Side-chain swaps in a nanobody against Thermus Cas2

A lysine on one helix of the target stands out at this site, because in the starting model the binder's CDR3 loop meets it with a backbone hydrogen bond, nonpolar packing and a salt bridge all at once. The target is the CRISPR-associated endoribonuclease Cas2 from Thermus, and the binder is a 116-residue nanobody (VHH). Every complex here is a computed model, and every binding outcome is a prediction rather than a measurement.

Target sequence: MAKRLYAVAYDIPDDTRRIKLANLLKSYGERVQLSVFECYLDEKLLEDLRARARRLLDLGQDALRIYPVAGRVEVLGVGPLPSPRELAVV

Starting nanobody: QVQLQESGGGLVQPGGSLRLSCAASGDISRIFAVGWYRQSPGKQRELVATIFSNGNTYHVYSVKGRFTISRENAKNAWYLQMNSLKPEDTGVYYCHAMDDDVDESWGQGTQVTVSS

Co-folded model of the target and the binder:
């Protein structure tokens, strides 16, 4: 199965759920901005990520978006950010 | 609850091979992903490869075709086979485990040095 690049972005108000989601995403990819990861996933890994994220999210309060990236990513400014502690950046 | 111990690091010439081992003890039944990360001097710790409990694997592009992550079910052990090593692969390699509660465990790391 061919892997594809996905941008995974989230907006999660609760500190505990936000930290856990960020930790989950570390296994699938790299944090490139405070609340954005870039993950190389095939269909099986995407389904696995989706299922585990759904278990963490509160669908009434949280947002998670998964964008397939079709082209090159343009970077203006500094490259991928260091992986800061979620609490220290918020 | 989960303790991880890496072994197998060392000094190797470019083009050489090493096999890293990660032994786990404690409550390993809930681990869903084991990964290898590496940290080069002055850089952040970065993912190298992950193996999930369902057998799926992921390797970052820079190591694809050269490194292979695997698991030995009978021994609660995970491996990173590193072939065709390059000086840029030099760093401290860490075993990482994530459980179903998204709690992570880290080993203490093993040094890999690839020198010409």
């Amino acid at each position: 199965m061919a892997k594809r690049l996905y941008a995974v972005a989230y907006d999660i108000p609760d500190d505990t759920r936000r930290i856990k989601l960020a930790n989950l995403l570390k296994s699938y990819g790299e944090r490139v901005q405070l609340s954005v990861f870039e993950c190389y996933l095939d269909e099986k890994l995407l389904e696995d990520l989706r299922a585990r994220a759904r278990r963490l999210l509160d669908l009434g309060q949280d947002a998670l978006r998964i964008y397939p990236v079709a082209g090159r990513v343009e970077v203006l400014g500094v490259g991928p950010l260091p992986s800061p502690r979620e609490l220290a950046v918020v | 609850q989960v303790q991880l111990q890496e072994s197998g690091g060392g000094l190797v010439q470019p083009g050489g091979s090493l096999r890293l081992s990660c032994a786990a003890s404690g409550d390993i039944s809930r681990i869903f992903a084991v990964g290898w990360y590496r940290q080069s001097p002055g850089k952040q710790r970065e993912l190298v490869a992950t193996i999930f409990s369902n057998g799926n694997t992921y390797h970052v592009y820079s190591v694809k075709g050269r490194f292979t992550i695997s698991r030995e079910n009978a021994k609660n052990a995970w491996y990173l086979q590193m072939n065709s090593l390059k000086p840029e692969d030099t760093g401290v390699y860490y075993c990482h485990a994530m459980d179903d509660d998204v709690d992570e465990s880290w080993g203490q790391g093993t040094q890999v040095t690839v020198s010409s």

Numbering runs sequentially along each chain and follows no antibody scheme. The lysine is target K20, and its helix continues through N23, L24, K26, S27 and Y28. Another helical stretch of the target supplies K44, L45, D48, R52 and L56. Each variant is made from the best design so far, the incumbent, and compared with it.

Variant 1. D100W, in CDR3, scores far below the starting design. The aspartate forms a salt bridge with target R52, and with tryptophan in its place the nanobody cannot be placed reliably on the target. Losing the charge pair or fitting in a bulky ring may be more than this interface can absorb, but there are no dependable new contacts to check. D100 stays.

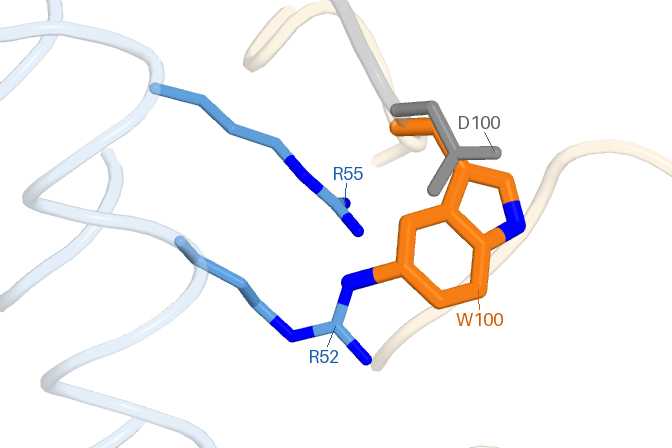
D100W beside target R52 and R55, with the old side chain in gray, the new one in orange and the target's residues in blue. Only one of the repeated predictions is pictured each time, with dashes for its possible hydrogen bonds; only those that persist from model to model count as bonds in the text.

Variant 2. With F32Q in CDR1, computed binding goes down. The phenylalanine rests against target L24 and R52, where a flat ring suits both the leucine and the nonpolar stem of the arginine. The glutamine variant gives no trustworthy docked arrangement. A flexible, polar amide is plausibly a poor cover for this patch, and F32 is kept.

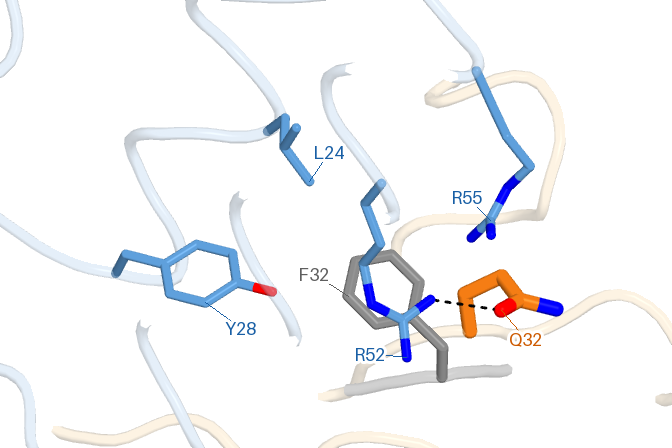
F32Q with target L24, Y28, R52 and R55.

Variant 3. D103G, in CDR3, leaves predicted binding about unchanged. The salt bridge to target K20 disappears, glycine makes no lasting contact, and the backbone hydrogen bond from binder D101 to K20 goes too. These links appear dispensable, perhaps because water competes well for an exposed lysine. The starting design remains the incumbent.

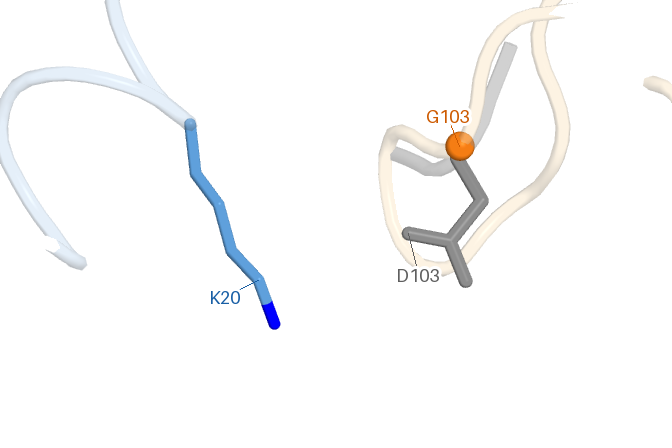
D103G next to target K20.

Variant 4. The CDR2 pair T57A/Y58H ranks level with the incumbent. Position 57 hydrogen-bonds to target K3 through its backbone, so alanine keeps the bond that threonine makes. At 58, tyrosine lies against target K3 and Y40, while the smaller histidine ring retains only Y40. The pair adds no new interaction, and neither swap is carried forward.

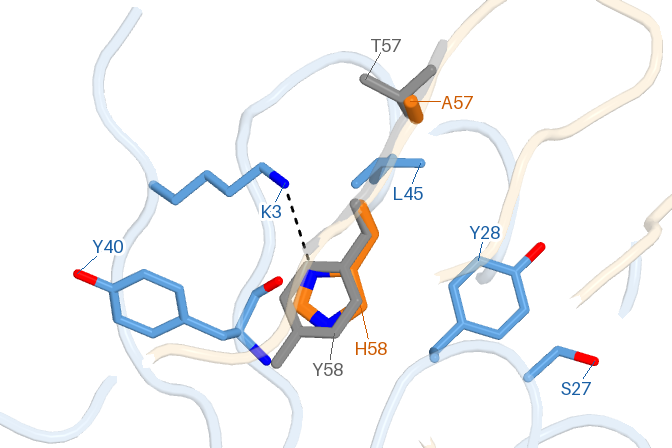
T57A/Y58H among target K3, S27, Y28, Y40 and L45.

Variant 5. Y58N ranks higher than the incumbent. In place of the ring's packing against target K3 and Y40, this CDR2 asparagine hydrogen-bonds to K3 and to the backbone of target Y28 and Y40. A short amide can both donate and accept hydrogen bonds, and it probably satisfies main-chain groups that neither tyrosine nor histidine bonds with. The Y58N design becomes the incumbent.

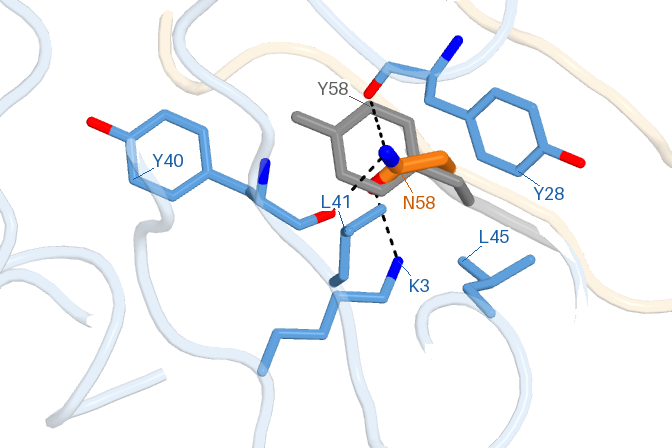
Y58N with target K3, Y28, Y40, L41 and L45.

Variant 6. Computed binding holds steady with T50K in CDR2. Threonine touches target S27 and hydrogen-bonds to its backbone, whereas lysine keeps the touch without the bond. The nanobody also shifts, bringing binder F32 against S27 and letting binder N56 hydrogen-bond to target D42. The new contacts may offset the lost one. T50 is retained.

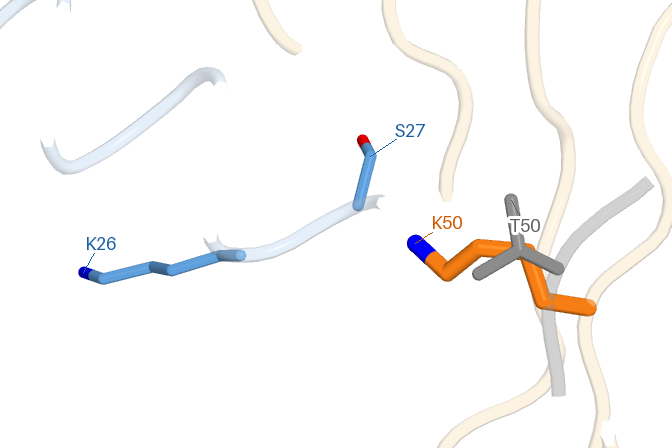
T50K beside target K26 and S27.

Variant 7. D103P ranks lower than the incumbent and is dropped. It removes the CDR3 salt bridge to target K20, and the resulting complex is too uncertain to read. Glycine gives up the same bridge at no evident cost, so the likelier cause is proline itself, which restricts the backbone and may distort the loop.

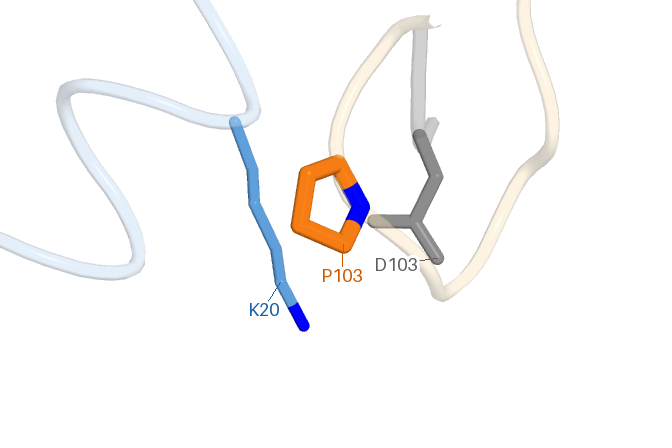
D103P with target K20.

Variant 8. A33G/D103R, spanning CDR1 and CDR3, reduces predicted binding. In the incumbent, A33 only grazes target S27 and D103 pairs with target K20, while the variant has no reliable placement. Arginine could repel the lysine, and glycine could loosen the backbone beside binder F32. The effects cannot be separated, and neither swap is kept.

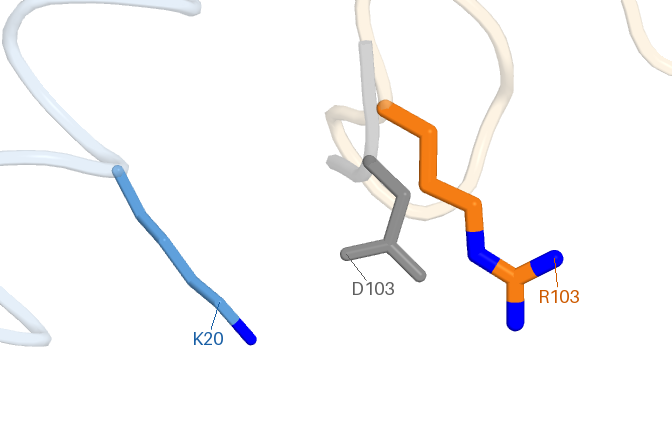
D103R near target K20.

Variant 9. N56D, in CDR2, scores above the incumbent. Both side chains lie against target L45, and the aspartate also brings its negative charge close to target D42, which would ordinarily be unfavorable. The modeled contacts therefore do not explain the gain. N56D joins Y58N in the incumbent.

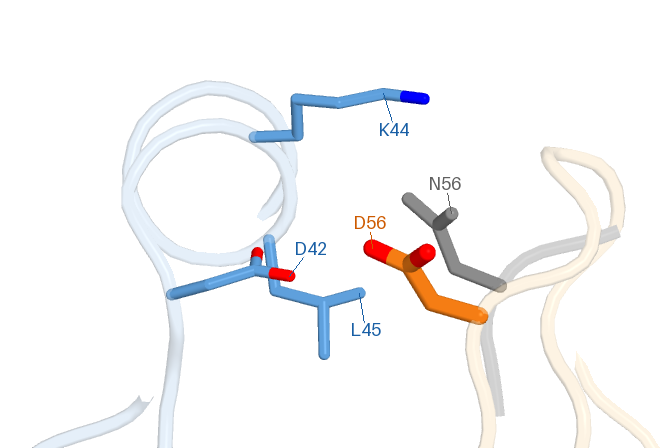
N56D with target D42, K44 and L45.

Variant 10. The CDR3 double swap D100L/D103Q ranks worse. The salt bridges to target R52 and K20 both give way to glancing contacts, from leucine and glutamine respectively. Variant 3 suggests that the K20 bridge alone can be spared, but this loss could come from either new side chain or from removing both charges together. Both aspartates stay.

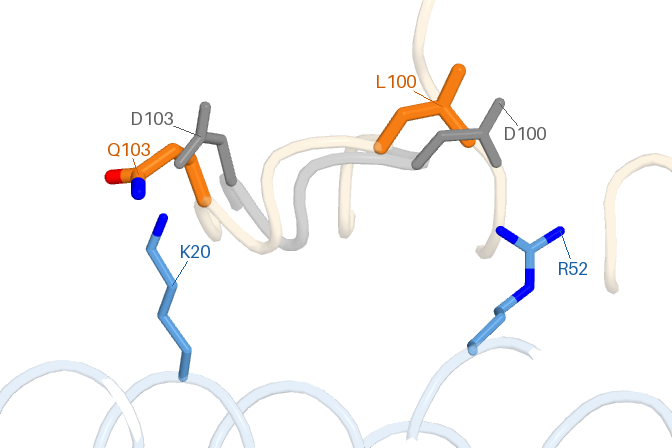
D100L/D103Q with target K20 and R52.

Variant 11. With M98N in CDR3, computed binding goes up sharply. Methionine simply leans on target N23, whereas asparagine hydrogen-bonds to the N23 backbone and to target S27. A compact amide seems a much better match for this polar part of the helix. Elsewhere, binder Y37 settles against target K26, and binder D56 leaves target D42 to pack and form a salt bridge with K44, while the backbone bond from binder T57 to target K3 is lost. These adjustments may contribute to the gain. The incumbent is now N56D/Y58N/M98N.

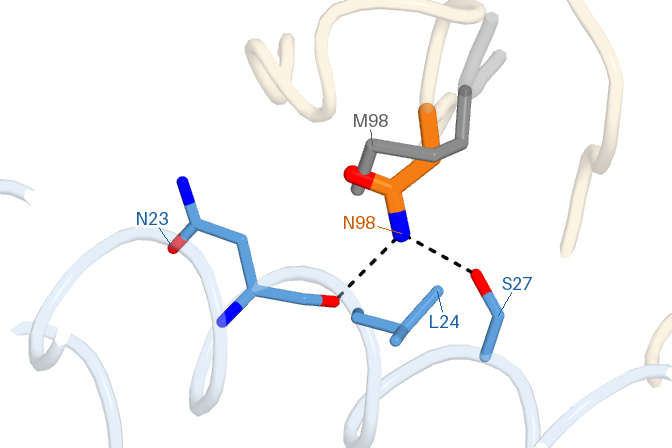
M98N beside target N23, L24 and S27.

Variant 12. N54G, in CDR2, scores about even with the incumbent. The asparagine only brushes target K44 and D48, and glycine has no persistent contact, so there seems to be little to lose. The backbone bond from binder T57 to target K3 returns without a noticeable benefit. The incumbent stands.

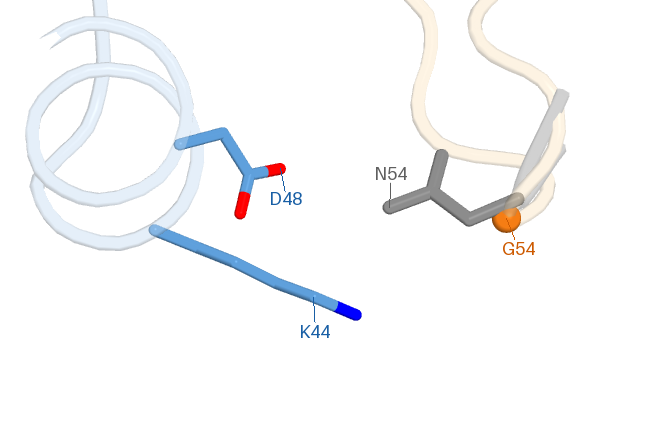
N54G near target K44 and D48.

Variant 13. D100W, repeated on the current incumbent, leaves predicted binding essentially unchanged. The salt bridge to target R52 is lost, and tryptophan finds no stable partner. The same swap is very costly in variant 1, so the swaps adopted since then at 56, 58 and 98 may hold the nanobody well enough to make this bridge optional. With nothing gained, D100 is kept.

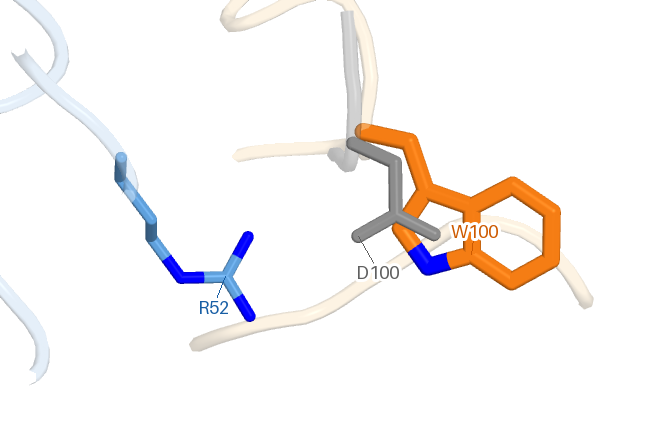
D100W beside target R52.

Variant 14. N54G/V102L ranks better than the incumbent. G54 again gives up faint contact with target K44 and D48. In CDR3, leucine preserves valine's packing against target K20 and L24 and its backbone hydrogen bond to N23, but trades packing on N23 for target L56. Since N54G alone is neutral on the same incumbent, V102L is the likelier source of the gain, though a joint effect is possible. Both swaps are carried forward.

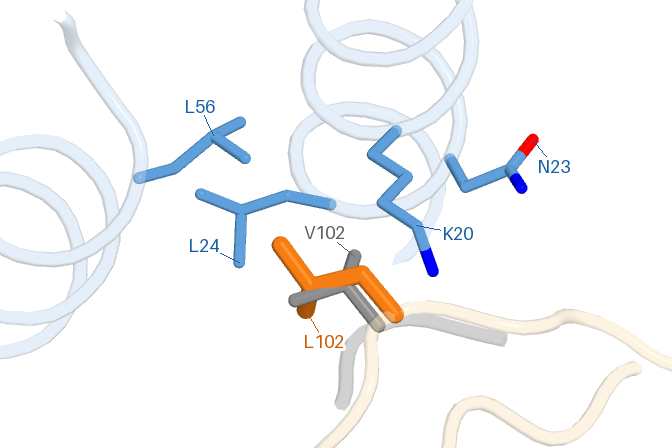
V102L among target K20, N23, L24 and L56.

Variant 15. L102E makes no real difference to computed binding. Glutamate lies against the same target residues, K20, L24 and L56, and keeps the backbone bond to N23, while binder F32 gains contact with target Y28. Its methylene groups may stand in for leucine, so a wholly nonpolar side chain does not appear necessary. L102 remains.

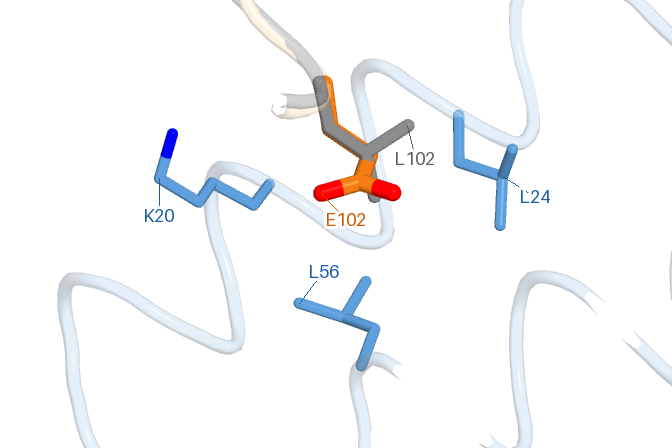
L102E with target K20, L24 and L56.

Variant 16. E104N, in CDR3, ranks alongside the incumbent. Glutamate contacts target N23 and K26 and forms a salt bridge with the latter, while the shorter, neutral asparagine reaches only N23. A close approach of like charges between binder D56 and target D48 also disappears. Either the bridge is worth little or that relief compensates for it. The swap is not adopted.

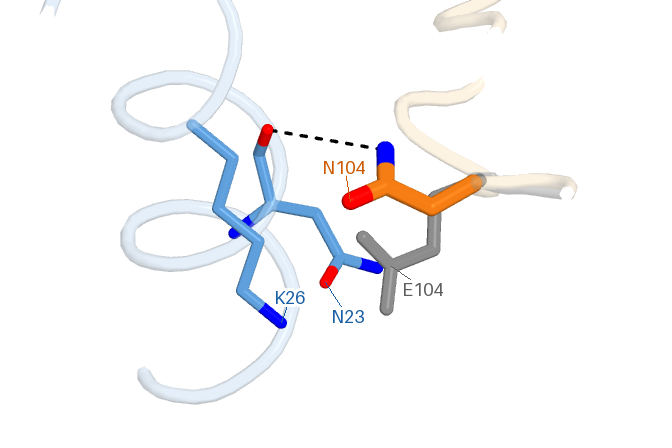
E104N beside target N23 and K26.

Variant 17. Predicted binding is about the same with D103H. The salt bridge to target K20 is replaced by marginal contact with K20 and N23, and binder framework residue Y61 comes away from target R85. As with glycine, the result suggests that this CDR3 position can do without its negative charge. The incumbent is unchanged.

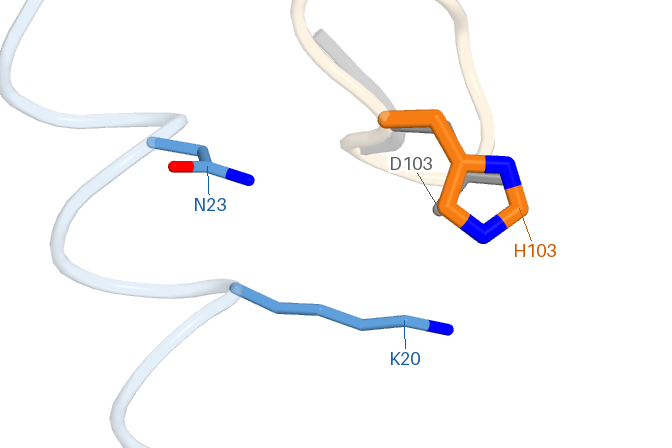
D103H with target K20 and N23.

Variant 18. L102A scores on a par with the incumbent. Alanine loses target L24 but still touches K20 and L56 and keeps the backbone bond to N23. Binder F32 gains target Y28, and binder Q44 hydrogen-bonds to the backbone of target P80 and L81. Binder D56 no longer sits close to target D48, and binder Y61 loses target R85. These changes may mask a cost, but side-chain bulk alone is a poor explanation for variant 14. L102 stays.

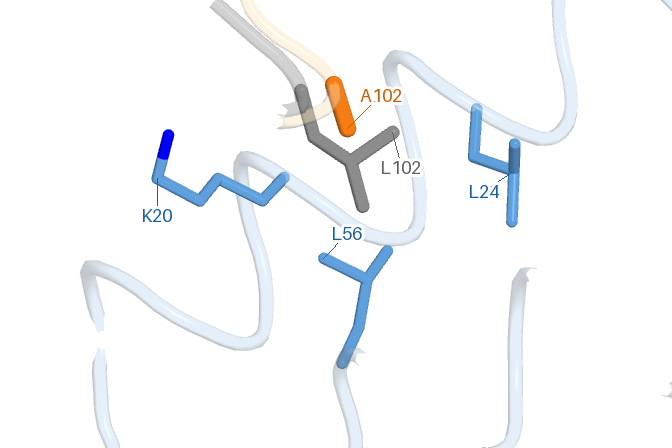
L102A with target K20, L24 and L56.

The best design overall is variant 14, which carries N54G/N56D/Y58N/M98N/V102L. It ranks far higher than the starting nanobody, and its interface is modeled with confidence.

Final nanobody: QVQLQESGGGLVQPGGSLRLSCAASGDISRIFAVGWYRQSPGKQRELVATIFSGGDTNHVYSVKGRFTISRENAKNAWYLQMNSLKPEDTGVYYCHANDDDLDESWGQGTQVTVSS

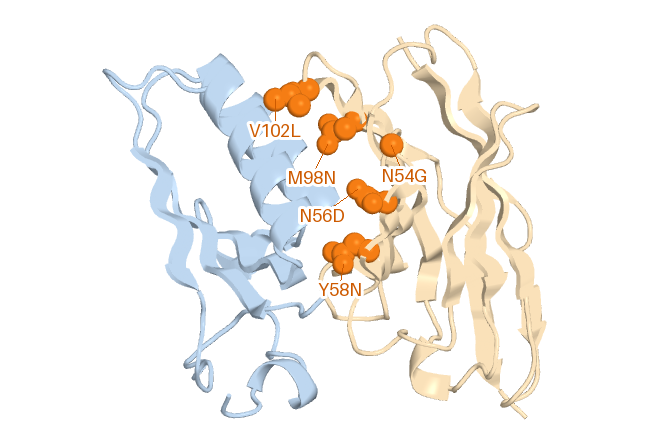
The whole final complex, with the target in pale blue, the binder in pale orange and the side chains that differ from the start as orange spheres.

Against this target, the predictions chiefly favor short polar side chains that hydrogen-bond to the target's backbone. Asparagine at binder position 98, bonding to target N23 and S27, gives the largest single gain, and asparagine at 58 does similar work at target K3 and Y40. Aspartate is preferred to asparagine at 56. It pairs with target K44 in the final model, although its benefit appears before that bridge does.

Around these positions, the predictions favor keeping the binder's F32 ring over target L24 and R52. At binder position 102, leucine, glutamate and alanine rank alike, and all reach target K20 and L56 while keeping a backbone bond to N23. Binder Y37 and F52 also line the interface but are untested, and position 54 seems to need no side chain.

The CDR3 salt bridges from D100, D103 and E104 can each be given up in the later designs with little predicted change, though none of the replacements improves the ranking. The swaps to avoid are glutamine at 32, proline at 103, and the pairs A33G/D103R and D100L/D103Q. Tryptophan at 100 is strongly disfavored in the starting design and merely tolerated once positions 56, 58 and 98 carry their preferred side chains.